Redesigning a minibinder against a tRNA-binding domain

An arginine, the first of two in a row on a loop, was the most distinctive residue of this site on the target, a tRNA-binding domain-containing protein. The site also took in a stretch of strand and loop bearing a lysine and several hydrophobic side chains.

Target sequence: MSDANVPAEISWADFERVLIVAGTVTRVEAFPEARRPAWKVWVDFGPYGERKTSAQIVSLYRPEDLVGRQIVGVINFPEKQVGPFRSQFLLTGFHTDEGVVITTVERPVPNGSRLS

Starting binder, 80 residues: LRFVGVAYESEEYVAFEFEVEDNEGEEEEMLAWLPKGGKLSEVILYLDDDDWPGNSLENLSPEIIEEAYEVVEKWIEENQ

Structure prediction before any mutation:
């Protein structure tokens, strides 16, 4: 049995360059303009403001499952164009055989809390 | 640039698929998104990949971009 291939070591400074933040979903809309099935999702990241993204999470989540939920996003990527829509952050999650399972916080935290 | 064809068509839009080579020689998939009944000025070009945030159109030559618009313009003339 072989070990998984692990990338080179990083520094604490490398970790801190990725701005990973908790926020609350405020709004979800259908995204019929997307090539692959997706939701448009708006998230309140507190001091970092409200941001929007598209996420391919329709197999496991309906809008009512998402609104009011806290999620974990990466907010300092450049924007990504998807059809007519500009995604402003990465909604984090894990790919599984049943679909993408999104991340959350175990207990409520203030919006804008930075993962560390 | 190679025009692959109309990748998707719905009541809201038409998407055109292109295979392109970026300035570093990498093969990329580019989409042109056009609202139904739309004009060339409403076309949105973007790279269709899974990477976040994905590749930028800035890595493509202006000639490739112009060729994509020419293909879509011809399609509009023939189909609208």

The binder faced that arginine, R35, with its sheet and an acidic loop. Every structure and shift in binding described here was computed, and none was measured. Each mutant was made from the current lead, initially the starting binder, and compared with it.

Mutant 1. I44L/D48A changed a strand isoleucine lying against target Q81 and P84, and a loop aspartate salt-bridged to target R35 and R36. Predicted affinity was far lower, and the mutant could not be placed reliably. Losing the charge was a plausible cause, though leucine's different branching may also have mattered.

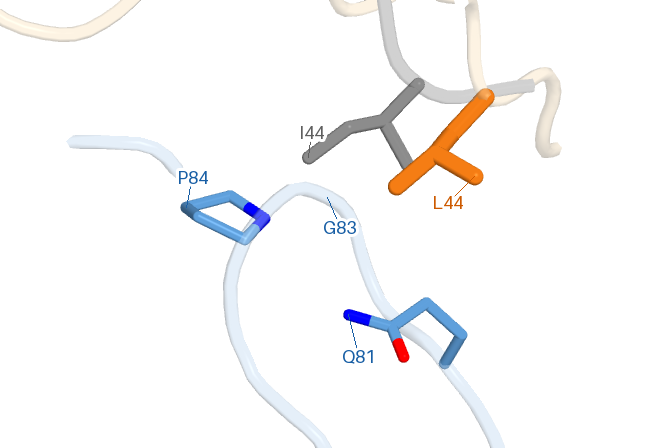
I44L beside target Q81, G83 and P84, with the old side chain gray, the new one orange and target residues blue. In every panel, a dashed line is a polar contact in that particular model; the text goes by what most predictions agree on, which may be fewer bonds.

Mutant 2. W33Y/W75Y replaced two tryptophans, the first resting on target E33, G83 and P84, the second in a helix with no lasting target contact. It ranked lower. Its pose was uncertain, so contacts could not say which change was responsible.

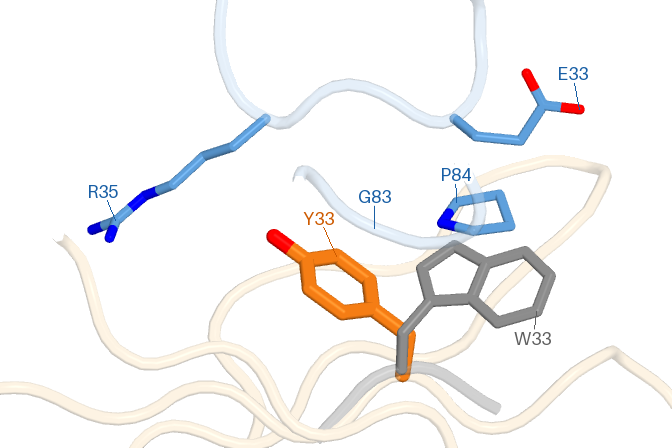
W33Y laid onto the earlier pose, near target E33, R35, G83 and P84.

Mutant 3. L31Y/Y46S altered a strand leucine that grazed target R35 and a strand tyrosine lying along target Q81, V82 and G83. The ranking hardly moved, and the current lead stayed. Binder Y31 hydrogen-bonded to R35, and binder Y8 gained contacts with target P32 and E33, while S46 touched only G83. Gains and losses may have cancelled.

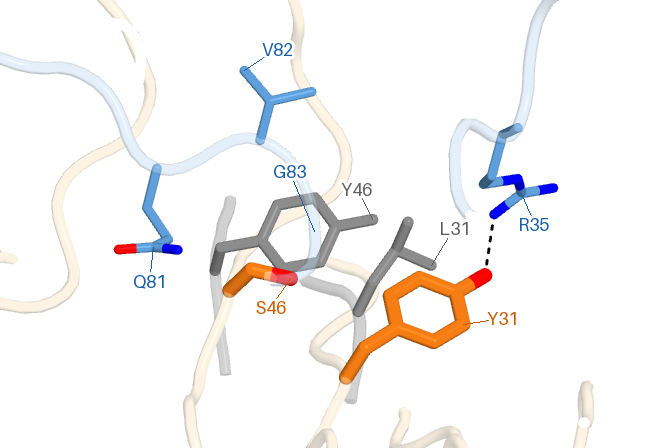
Y46S/L31Y with target R35, Q81, V82 and G83.

Mutant 4. I44L/D48S returned to the isoleucine on target Q81 and P84 and the aspartate paired with both arginines. It ranked far worse, with no dependable pose. A neutral hydroxyl may be no substitute for a carboxylate here, but I44L, shared with mutant 1, could equally explain both results.

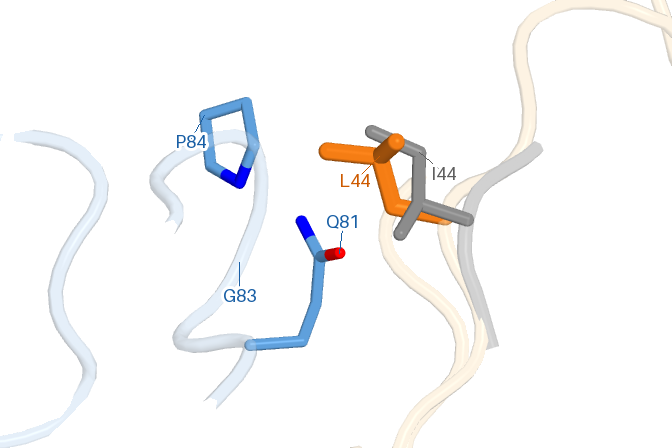
I44L superimposed on the earlier pose, beside target Q81, G83 and P84.

Mutant 5. E17R/W52F reversed a strand charge at the fringe of target R35 and changed the loop tryptophan nestled among target F77, K80, S87, F89 and L90. Predicted affinity was about the same, and neither change was kept. Binder F52 reached all the same partners, suggesting that a smaller aromatic ring sufficed. The new arginine put like charge near R35, perhaps offset by a salt bridge gained between binder D49 and target K80.

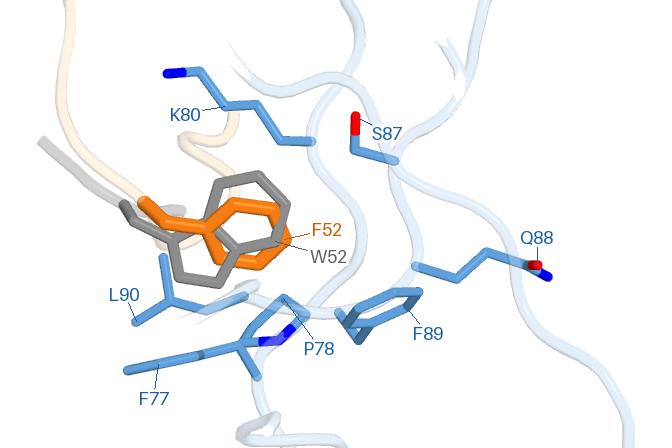
W52F among target F77, K80, S87, F89 and L90.

Mutant 6. Y8D/W33N exchanged two strand aromatics, the first against target R35 and the second on target E33, G83 and P84, for small polar residues. This mutant ranked far lower. No trustworthy pose emerged, but the loss of broad packing surfaces was a likely reason.

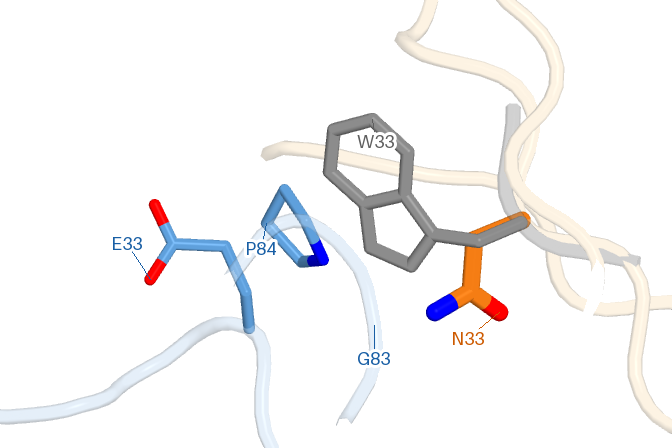
W33N laid onto the earlier pose, with target E33, G83 and P84.

Mutant 7. I44Y/Y46V changed neighbours on the fourth strand that together covered target Q81 through P84. Predicted affinity came out much lower, and the binder's placement was unresolved. Tyrosine may have crowded position 44. Since position 46 had accepted serine in mutant 3, suspicion fell more on I44Y, although it was not isolated.

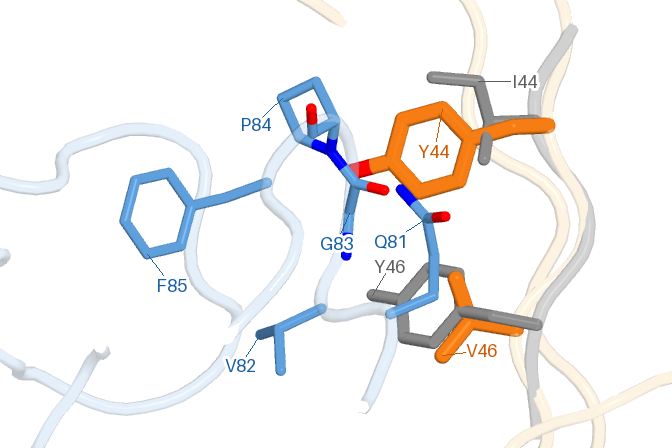
Y46V/I44Y overlaid on the earlier pose, along target Q81 through F85.

Mutant 8. Y8H/D49T replaced the strand tyrosine against target R35 and a loop aspartate whose backbone hydrogen-bonded to target K80. It ranked better and became the current lead. Binder H8 lay against target E33, and T49 kept the backbone bond, which needs no particular side chain. Binder Y13 also reached target P84, while binder D50 and N55 gained hydrogen bonds to target K80 and Q81 respectively. The interface seemed to have settled differently, through either change or both.

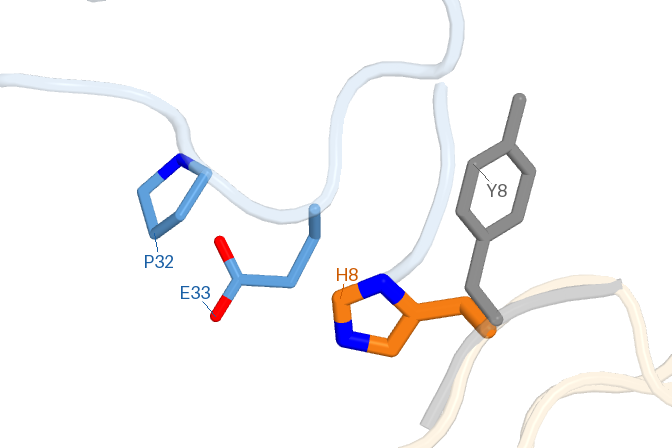
Y8H near target P32 and E33, with the old binder laid onto the new pose.

Mutant 9. A7I/Y13W enlarged two strand residues, an alanine without a steady partner and the tyrosine on target P84. Predicted affinity was higher, and both changes were carried forward. Binder I7 leaned on target R35, and W13 spanned target E33 and P84. Both may have helped, since a proline ring and the carbon stems of arginine and glutamate offer nonpolar surface.

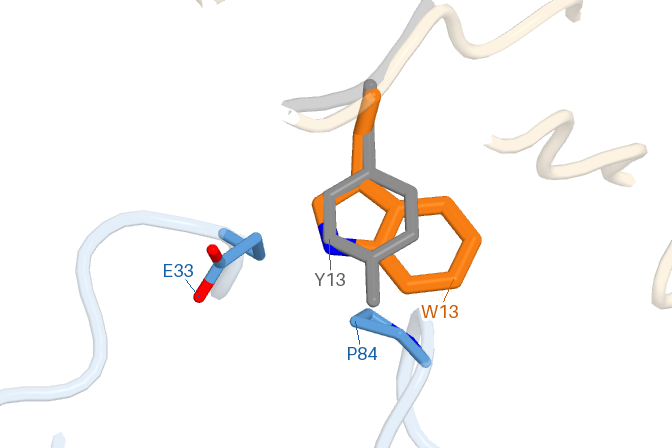
Y13W with target E33 and P84.

Mutant 10. W52P/P53I changed the loop tryptophan in the target's hydrophobic patch around F77 and F89, and the proline against target P78. The pair ranked worse. Binder P52 only brushed target K80, and I53 met target F77, probably too little to replace the aromatic ring.

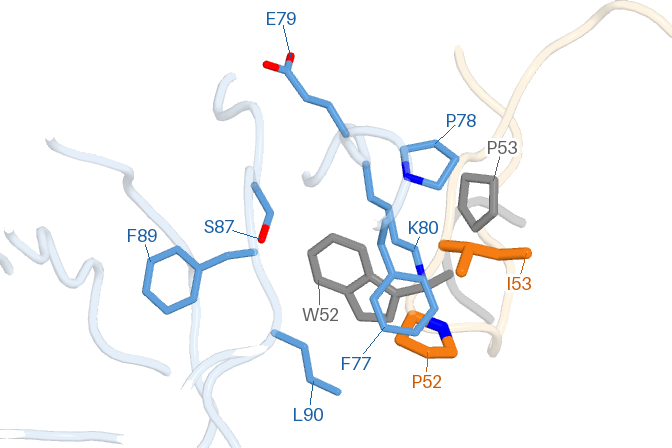
W52P/P53I with target F77, P78, K80, F89 and L90.

Mutant 11. W33Y/D51G altered the strand tryptophan on target E33, G83 and P84, and a loop aspartate bonded through its backbone to target K80. It ranked about level with the current lead and was not kept. Tyrosine preserved the packing and hydrogen-bonded to the target E33 backbone, while glycine retained the K80 bond. This tolerance hinted that mutant 2 had suffered from W75Y, though the background differed.

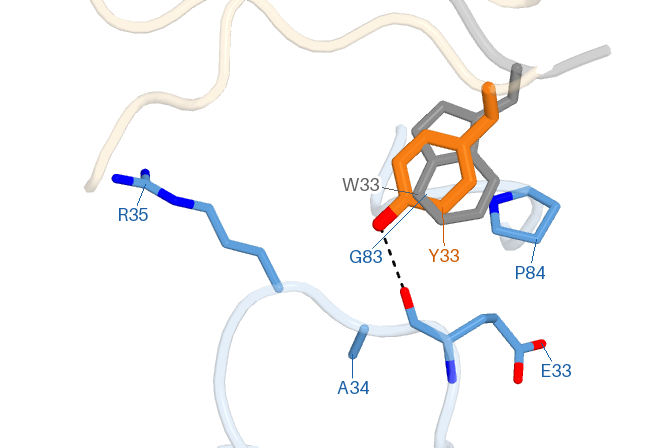
W33Y beside target E33, A34, R35, G83 and P84.

Mutant 12. E24D/V43A/S56T changed three loop residues, none in regular contact with the target. Predicted affinity was essentially unchanged, and the current lead stood. The replacements found no partners either, which probably explained the result.

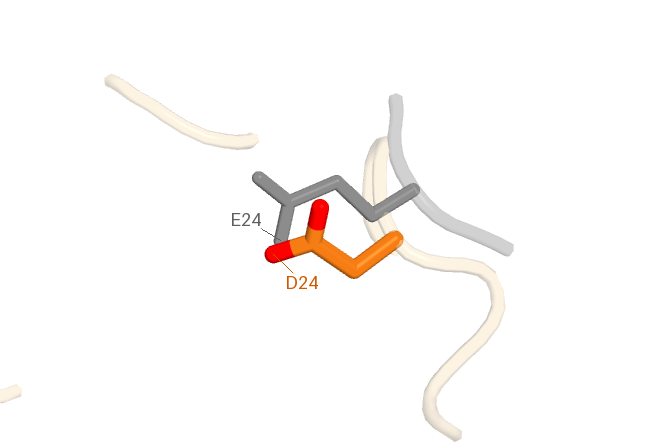
E24D, with no target residue near enough to draw.

Mutant 13. E29D/W33Y/D50E shortened a strand glutamate salt-bridged to target R35, replaced the tryptophan on target E33, G83 and P84, and lengthened a loop aspartate backbone-bonded to target K80. The mutant ranked higher and took over as the current lead. Binder D29 kept its salt bridge and also packed against R35, Y33 bonded to the target E33 backbone, and E50 reached target R36 in a new salt bridge. Because W33Y had brought no gain in mutant 11, a better fit of the acids to the arginines seemed the likelier explanation, though no change was tested alone.

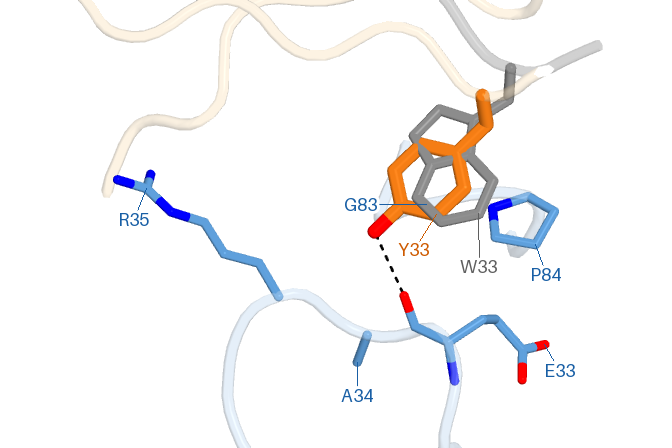
W33Y with target E33, A34, R35, G83 and P84.

Mutant 14. I7F/W52R/N55A changed the strand isoleucine on target R35, the tryptophan in the hydrophobic patch, and a loop asparagine bonded to the target Q81 backbone. Predicted affinity was far lower. Binder F7 still touched R35, but R52 and A55 had no stable contacts, and binder D29 and D48 lost their salt bridges to R35. Arginine presumably suited a greasy patch beside a lysine poorly, although the other changes may have contributed.

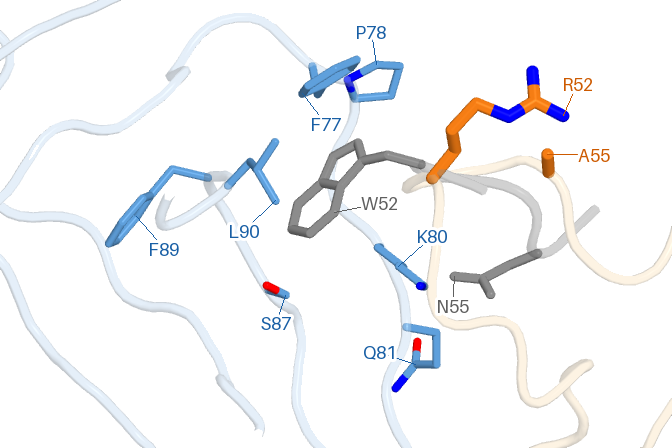
W52R/N55A with target F77, K80, Q81, F89 and L90.

Mutant 15. E17Q/E50Q/W52V neutralized two glutamates, by now paired with target R35 and R36 respectively, and shrank the tryptophan in the patch. It ranked lower than the current lead. Binder Q17 scarcely reached R35, Q50 held R36 by a hydrogen bond and packing, and V52 made only a backbone bond to target K80. Both the vacated patch and the missing salt bridges could have counted.

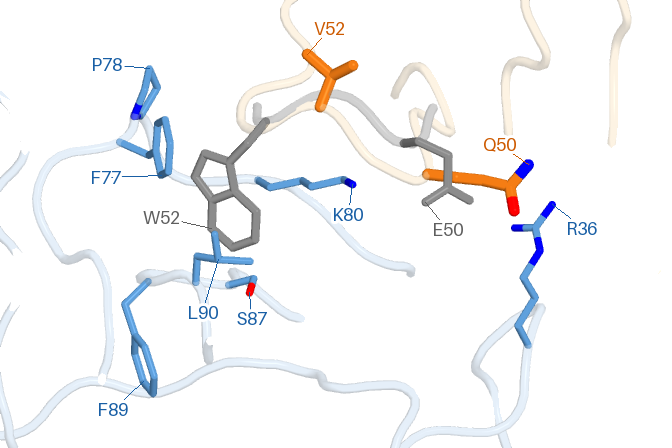
W52V/E50Q with target R36, F77, K80, F89 and L90.

Mutant 16. D51G/W52P replaced the loop aspartate backbone-bonded to target K80 and the adjacent tryptophan, which covered the patch and bonded to the target P78 backbone. The result was lower predicted affinity. Glycine kept its bond, but proline touched only target F77 and L90. With D51G tolerated in mutant 11, W52P was the probable cause.

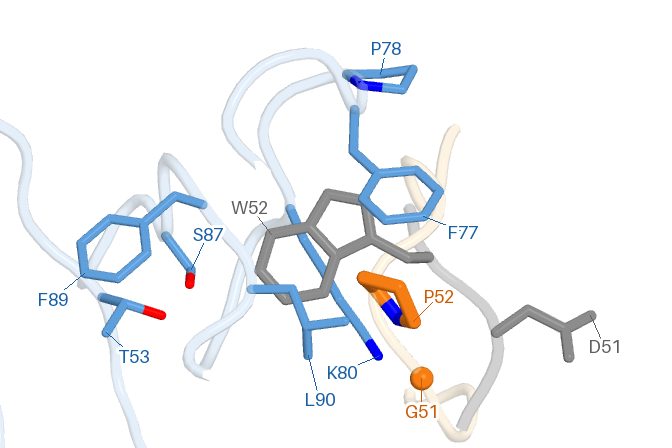
W52P/D51G among target F77, P78, K80, F89 and L90.

Mutant 17. T49L/E50D changed two loop residues whose backbones bonded to target K80, the glutamate also pairing with target R36. It ranked about the same and was not adopted. Both backbone bonds survived, but the shorter acid lost its salt bridge, suggesting that this bridge alone did not explain the gain in mutant 13.

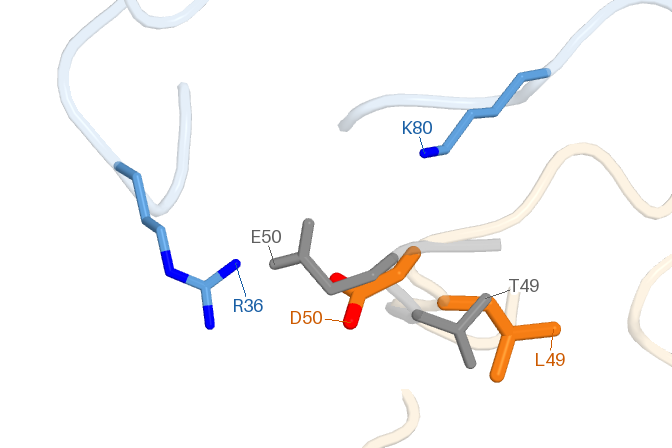
E50D/T49L beside target R36 and K80.

The best design was mutant 13, carrying A7I/Y8H/Y13W/E29D/W33Y/D49T/D50E. It ranked far better than the starting binder, and its interface was predicted with confidence.

Final sequence: LRFVGVIHESEEWVAFEFEVEDNEGEEEDMLAYLPKGGKLSEVILYLDTEDWPGNSLENLSPEIIEEAYEVVEKWIEENQ

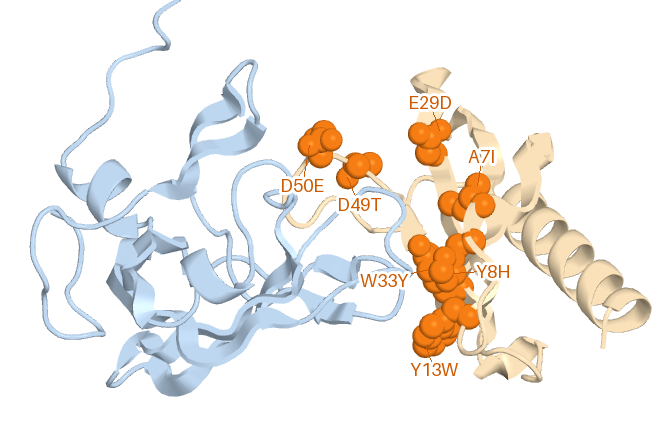
The final complex, with the target pale blue, the binder pale orange and side chains that differ from the start as orange spheres.

The predictions favored an aromatic residue, tryptophan or phenylalanine, at binder position 52 against target F77, F89 and L90. Around target R35, they favored acids at binder 29 and 48, with nonpolar packing from isoleucine at 7. Over target E33 and P84, they favored aromatics at binder 13 and 33, flanked by histidine at 8 and isoleucine at 44. Binder positions 49 to 51 held target K80 through the backbone and accepted varied side chains. The things to avoid, each inferred from combined changes, were proline, valine or arginine at 52, small polar residues at both 8 and 33, removal of the charge at 48, and replacement of the isoleucine at 44.